User: A phenylalanine sits on a loop amid the strands of this site on a bacterial TfoX N-terminal domain-containing protein. What does a 63-residue minibinder need to fit around it?

The target: MALPGTTPEGPTMRRNDTFAQFVAEHMAFVDGLRLRAMFGGHGIDQDTRMFAIVTDGRLYLKADAATRSAFEARGLAPFTYVARGKTVALQYFEAPPEVFEDPEAMRSWVELACAAACRAGQTRP

The starting binder: MNRSDALTAFAFAQKVLGKAIAGRRRLSPAIKAESIRFGRRLKKAHPDVKDDADHFLRLVRAN

Predicted starting complex, target first:
Amino acid sequence: MALPGTTPEGPTMRRNDTFAQFVAEHMAFVDGLRLRAMFGGHGIDQDTRMFAIVTDGRLYLKADAATRSAFEARGLAPFTYVARGKTVALQYFEAPPEVFEDPEAMRSWVELACAAACRAGQTRP
Amino acid sequence: MNRSDALTAFAFAQKVLGKAIAGRRRLSPAIKAESIRFGRRLKKAHPDVKDDADHFLRLVRAN
């Protein structure tokens, strides 16, 4: 029987990894949830479909034409970056802050994101 | 790496680089090396974004 604590756990969690773990814990109700380290942040998948990203201490949820208005009505901003002098927006929007305080809010908004990710996977190549 | 995931990771990489440039900071050696590996893999796997990937690589290497 090996004693705990004689070998360090894997890589020490950094501040960004800690928040990503916190987010994943609040999404534990999602069957097939996977938190993936990505360059510059994390992706959160249901099975093989990414429905959320975590970067810069913020959670962004996947949107599409069917759901984007729900985010915009709340004044939630999309993830943006600059490429070759142009601002580019991903179809991922900030989660409303209450998702971390209200589990029913987390379920509702994650459901929208998972549905958007599912629809994207059904689009012909 | 599917195209949608690759473009998401590319967006992260561009944001990381952009913040470093705006803050007049150099990327850490580890992040710089990973950025170069990612950019090369991206343009090989998804040639349609080659110009964006090449631009990214030039900026990373110059940083």
């Amino acid at each position: 029987m090996a004693l705990p604590g004689t070998t360090p756990e894997g890589p020490t969690m950094r501040r960004n990894d800690t928040f990503a773990q916190f987010v994943a814990e609040h999404m534990a109700f999602v069957d097939g949830l996977r938190l993936r380290a990505m360059f510059g942040g994390h992706g959160i998948d249901q099975d093989t479909r990414m429905f959320a990203i975590v970067t810069d201490g913020r959670l962004y949820l996947k949107a599409d034409a069917a759901t984007r208005s729900a985010f915009e009505a709340r004044g939630l901003a999309p993830f943006t970056y600059v490429a070759r002098g142009k601002t580019v927006a991903l179809q991922y929007f900030e989660a409303p802050p209450e998702v971390f305080e209200d589990p029913e809010a987390m379920r509702s908004w994650v459901e929208l994101a998972c549905a958007a990710a599912c629809r994207a996977g059904q689009t012909r190549p | 790496m599917n195209r949608s995931d690759a473009l998401t990771a590319f967006a992260f990489a561009q944001k990381v680089l952009g913040k470093a440039i705006a803050g007049r900071r150099r990327l850490s050696p580890a992040i710089k090396a990973e950025s170069i590996r990612f950019g090369r893999r991206l343009k090989k796997a998804h040639p349609d974004v080659k110009d964006d990937a090449d631009h990214f690589l030039r900026l990373v290497r110059a940083n």

Advisor: That residue is the target's Phe39, which meets the binder's first and second helices. The first helix also runs along the neighboring strands, while the third reaches target Arg84. All structures and outcomes here are computed predictions, with no experiment behind them.

User: What does His55Glu do in the binder's third helix?

Advisor: The candidate scores level with the start, which remains the current lead. Histidine and glutamate both rest against target Arg84. An acid might be expected to pair with that arginine, but no salt bridge appears.

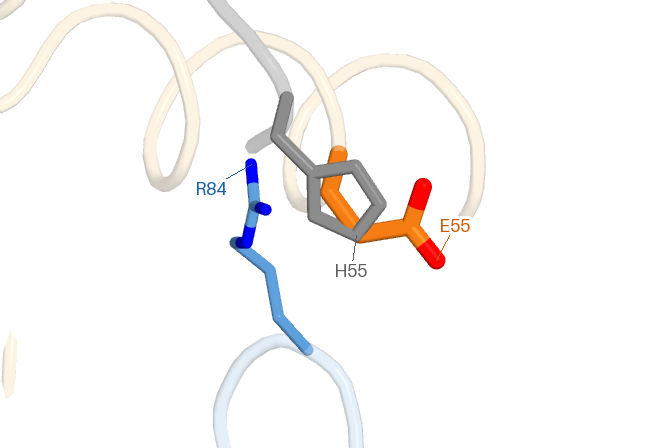
His55Glu beside target Arg84, with the old side chain in gray, the new one in orange and target residues in blue. These views use one predicted model apiece and draw its polar contacts as dashes; the discussion ignores those that don't recur across predictions.

User: And Phe12Leu, in the first helix?

Advisor: This is a far better predicted binder, and it becomes the current lead. Phenylalanine touches target Met38, Phe39, Gly40, Gly41, Ile53, Thr55 and Phe79. Leucine keeps Met38, Ile53, Thr55 and Phe79 while letting go of the Phe39 loop in this model. Elsewhere, binder Asp5 gains contact with target Met50 and a hydrogen bond to its backbone, and binder Thr8 reaches target Leu90. The smaller hydrophobic side chain may let the whole helix settle more comfortably.

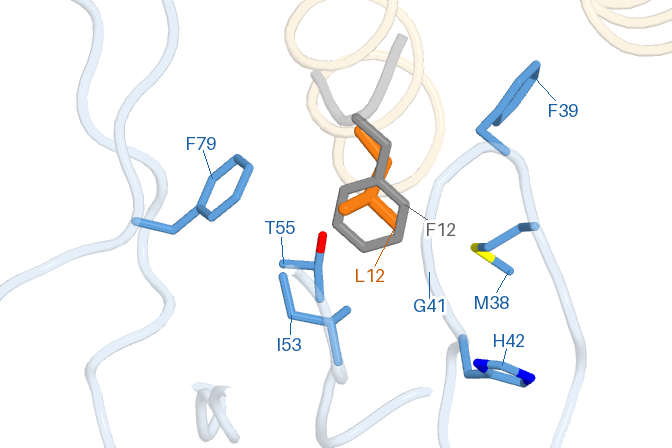
Phe12Leu among target Met38, Phe39, Ile53, Thr55 and Phe79.

User: What about reversing a charge in the second helix with Glu34Arg?

Advisor: The modelled interface deteriorates sharply. Arginine lies against target Phe39, as glutamate does. Binder Asp5, however, trades its hydrogen bond to target Met50 for a salt bridge with target Arg36, and binder Thr8 leaves target Leu90. Such distant changes suggest that the binder shifts on the surface.

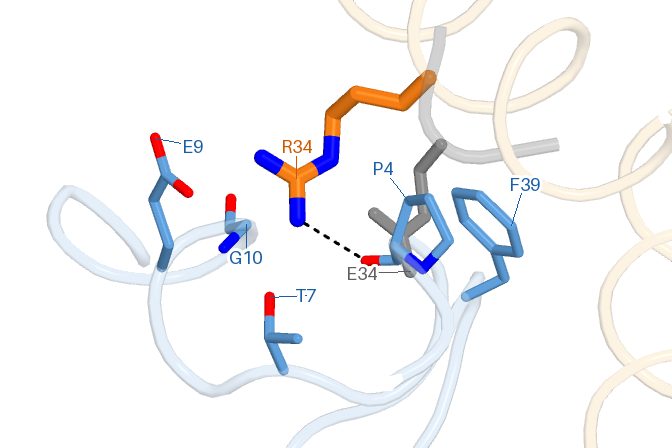
Glu34Arg with target Phe39, Pro4, Thr7, Glu9 and Gly10.

User: How does the hydrophobic Glu34Ile fare?

Advisor: It scores far below the current lead. Isoleucine still touches target Phe39, but that ring exchanges binder Phe38 for Ser35 as a neighbor. Binder Leu12 gains target Gly40 and loses Ile53, and binder Asp5 loses its bond to the Met50 backbone. Hydrophobic contact with the ring is apparently not enough at this position.

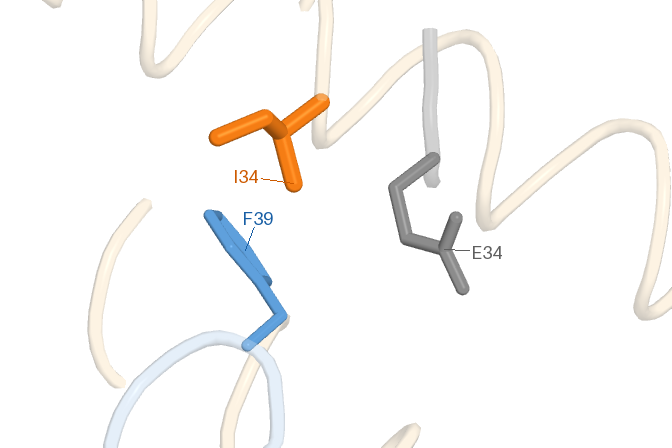
Glu34Ile next to target Phe39.

User: Back on the first helix, what comes of Ala11Ile?

Advisor: The swap makes a much poorer predicted binder. Either side chain sits against target Tyr81 and Leu90. With isoleucine, hydrogen bonds from binder Lys15 to target Thr80 and from binder Asp51 to target Arg84 disappear. New links, from binder Gln14 to Tyr81 and from Lys15 to target Asp56, do not compensate. The bulky, branched side chain probably crowds a close approach.

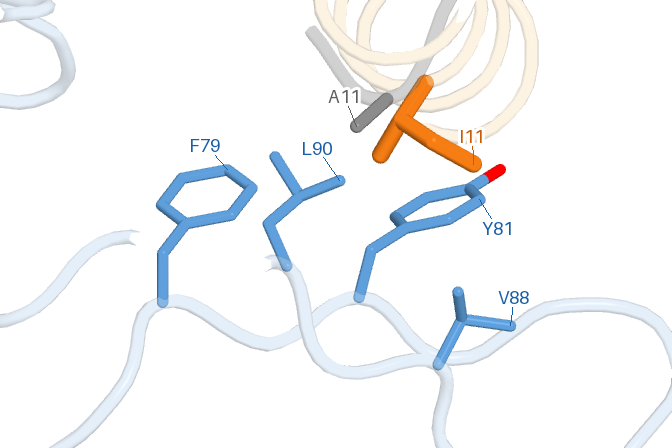
Ala11Ile amid target Phe79, Tyr81, Val88 and Leu90.

User: What happens with Glu34Lys?

Advisor: It scores below the current lead, so glutamate stays. Contact with target Phe39 persists, but binder Asp5 and Thr8 change just as they do with arginine, and binder Ser4 loses its hydrogen bond to target Lys62. Since neutral isoleucine also does poorly, the loss of glutamate may matter more than the arrival of a positive charge.

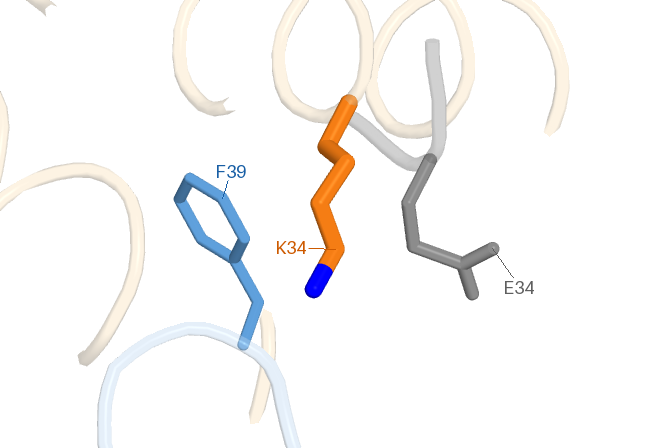
Glu34Lys alongside target Phe39.

User: And Thr8Asp, which adds an acid to the first helix?

Advisor: The modelled interface improves, and this candidate takes over as the current lead, carrying Thr8Asp/Phe12Leu. Threonine nestles against target Met50, Leu90 and Tyr92. Aspartate gives up the first two, but adds a hydrogen bond to Tyr92 and a salt bridge with target Lys62. A short carboxylate seems well matched to a spot offering both a hydroxyl and a positive charge. Binder Asp5 also picks up target Arg49, and binder Lys15 reaches target Thr55.

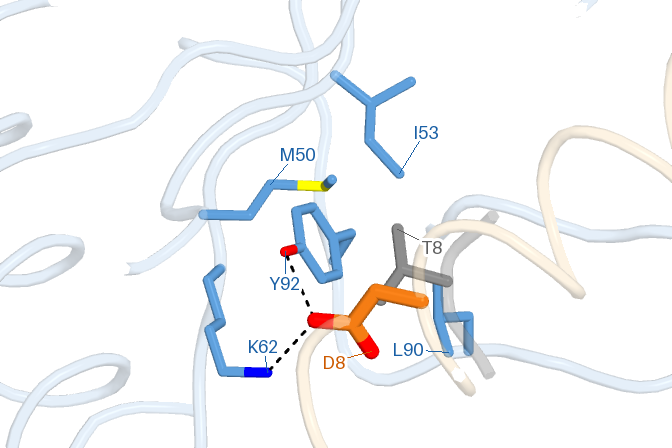
Thr8Asp with target Met50, Ile53, Lys62, Leu90 and Tyr92.

User: Where does Leu12Pro land?

Advisor: It scores far below the current lead. In that lead, leucine spans target Met38, Phe39, Gly41, Ile53, Thr55 and Phe79, whereas proline reaches only Met38 and Gly40. Binder Ser4 and Asp5 lose their hydrogen bonds to the target too. Proline lacks the backbone hydrogen that a helix relies on, so it likely distorts the helix as well as underfilling the site.

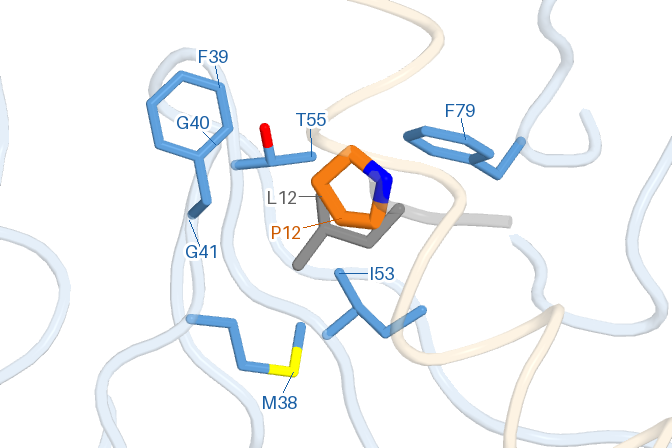
Leu12Pro among target Met38, Phe39, Gly40, Ile53, Thr55 and Phe79.

User: Does Lys15Arg change anything?

Advisor: The score is essentially unchanged, and lysine is retained. Both residues touch target Phe79 and hydrogen-bond to the Thr80 backbone. Arginine exchanges lysine's contacts with target Thr55 and Tyr81 for a salbridge to Asp56 and a hydrogen bond to Tyr60. The polar gains may simply offset the lost packing.

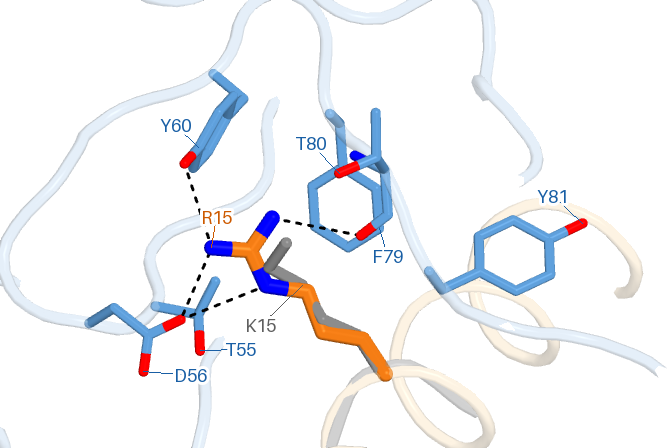
Lys15Arg with target Thr55, Asp56, Tyr60, Phe79, Thr80 and Tyr81.

User: How about Asp8Asn?

Advisor: That candidate is a poorer predicted binder. Asparagine preserves the contact and hydrogen bond with target Tyr92, but the salt bridge to Lys62 is gone. Binder Asp5 also loses target Arg49, and binder Leu12 loses target Phe79. Because the two side chains are so alike in shape, the comparison points to charge as aspartate's advantage.

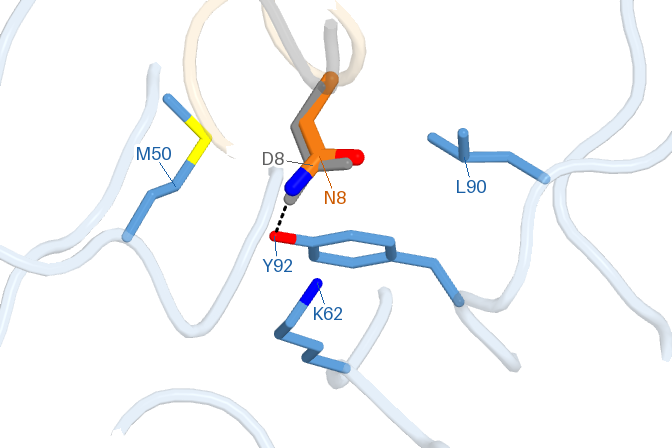
Asp8Asn near target Met50, Lys62, Leu90 and Tyr92.

User: What is the effect of Ala13Arg?

Advisor: The modelled interface deteriorates badly. This first-helix position touches target Phe39 either way, but neighboring Leu12 loses target Phe39, Gly41 and Ile53 while gaining Gly40. Binder Asp8 comes into contact with target Met50 and Leu90. A long, charged side chain beside the ring plausibly pushes the helix out of its seat.

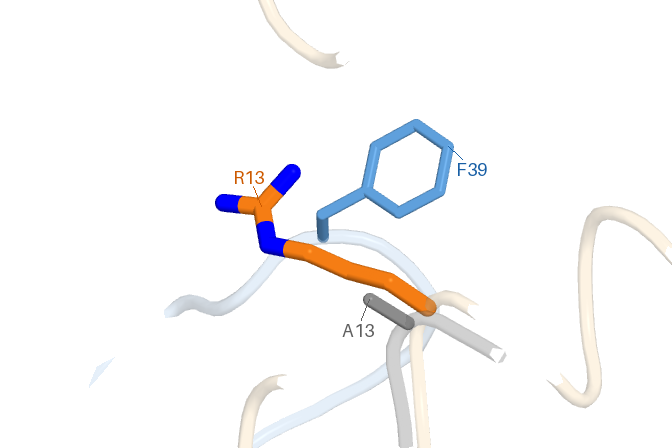
Ala13Arg beside target Phe39.

User: And an aromatic swap, Glu34Tyr?

Advisor: It is a far poorer predicted binder. In the current lead, glutamate lies against target Met38 and Phe39 and hydrogen-bonds to the Phe39 backbone. Tyrosine keeps only the Phe39 contact, without the bond, and binder Leu12 parts from that residue. Accepting a backbone hydrogen bond at the right reach could be what sets glutamate apart from all its replacements, although the earlier lead does not show that bond.

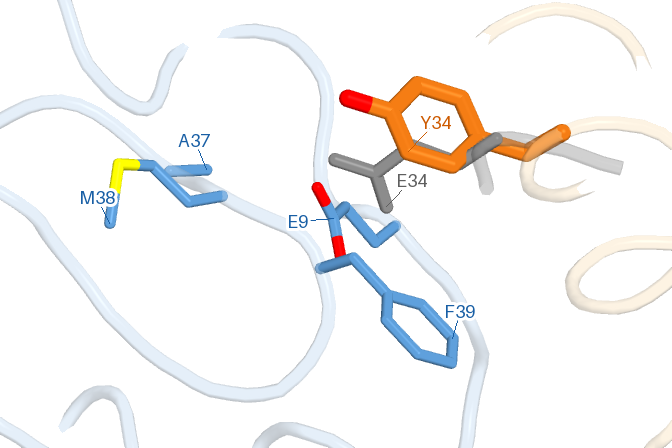
Glu34Tyr with target Glu9, Ala37, Met38 and Phe39.

User: How does Leu12Tyr compare?

Advisor: Tyrosine scores below leucine, which stays. It retains all of leucine's partners and even adds hydrogen bonds to target Thr55 and the Gly41 backbone. Farther along the helix, though, binder Lys15, Val16 and Lys19 lose their packing against target Thr55, Phe39 and Asp56, respectively. As with phenylalanine, a ring here may be too large for the rest of the helix to lie close.

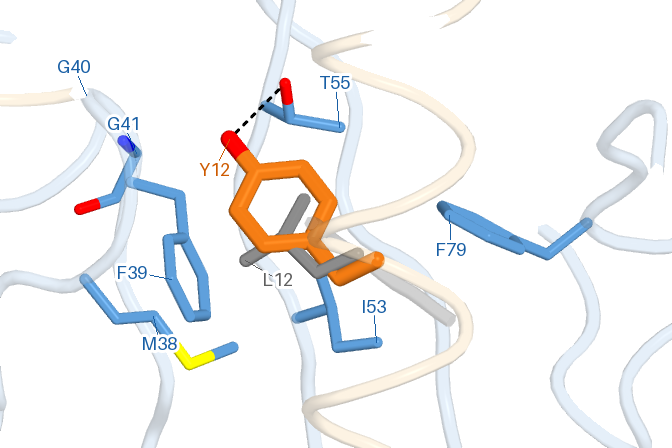
Leu12Tyr amid target Met38, Phe39, Gly41, Ile53, Thr55 and Phe79.

User: What does Lys19Arg do, toward the end of that helix?

Advisor: The modelled interface holds steady, and the current lead stands. Like lysine, arginine rests against target Asp56 and forms a salt bridge with it. Its extra hydrogen bond to target Thr55 brings no evident benefit.

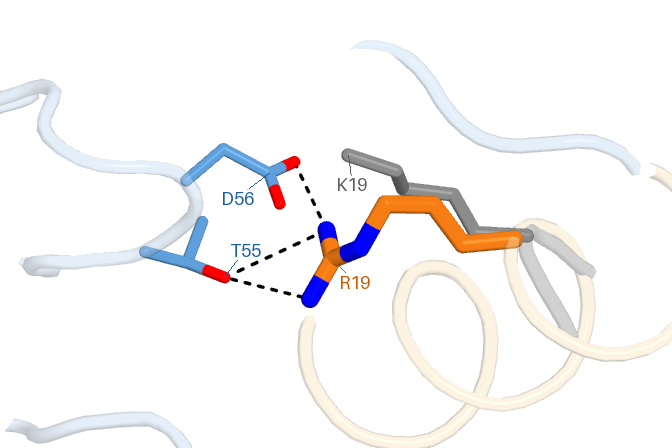
Lys19Arg next to target Thr55 and Asp56.

User: And Lys19Ala at the same position?

Advisor: It scores on a par with the current lead and is not carried forward. Alanine makes no lasting contact with the target, so the salt bridge to Asp56 appears dispensable. Charge pairs at the edge of an interface often add little, because water competes for both partners.

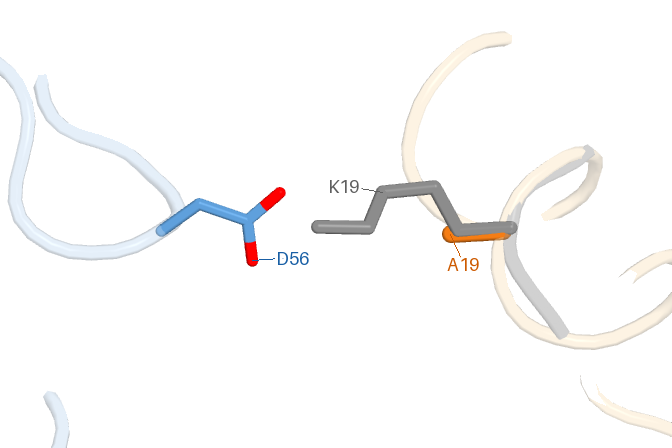
Lys19Ala near target Asp56.

User: What about Met1Ser, at the binder's amino terminus?

Advisor: It is neither a better nor a poorer predicted binder, so methionine remains. Methionine only grazes target Arg36, and serine finds no consistent partner, suggesting that this end contributes little.

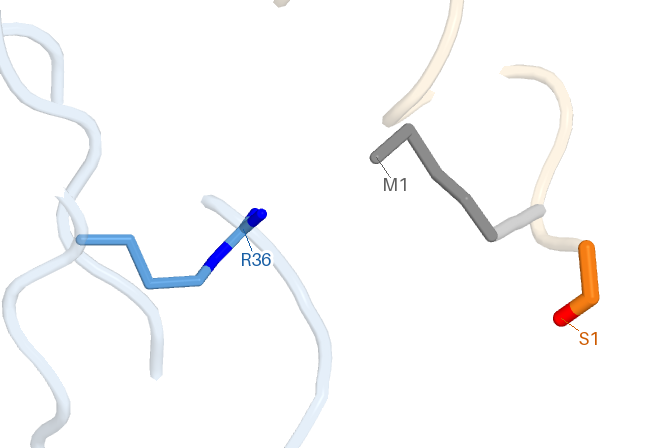
Met1Ser with target Arg36.

User: Which design comes out best overall?

Advisor: The Thr8Asp/Phe12Leu candidate does. It scores far above the start, and its interface is predicted with confidence.

Its sequence: MNRSDALDAFALAQKVLGKAIAGRRRLSPAIKAESIRFGRRLKKAHPDVKDDADHFLRLVRAN

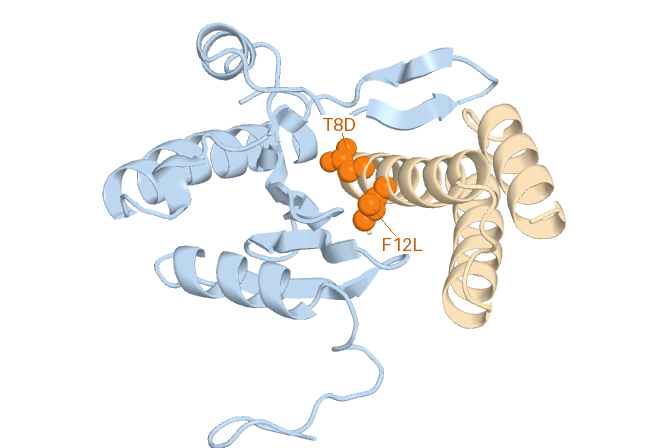
The whole complex, with the target in pale blue, the binder in pale orange and the Thr8Asp/Phe12Leu side chains as orange spheres.

User: So what does this target want from a binder?

Advisor: The predictions favor a first helix lying close along the strands. At binder position 12, they prefer leucine against target Met38, Ile53, Thr55 and Phe79, over aromatic rings or proline. At position 8, they prefer aspartate, pairing with target Lys62 and Tyr92, over neutral threonine or asparagine. Small alanines suit positions 11 and 13, facing target Tyr81 and Phe39, though only one larger residue is compared at each.

On the second helix, the predictions favor Glu34 beside the target's Phe39 loop and argue against basic, branched hydrophobic or aromatic replacements. Binder positions 1, 15, 19 and 55 tolerate the swaps examined. Above all, the models favor a compact hydrophobic center with well-placed acids nearby, and no added bulk that unseats the helix.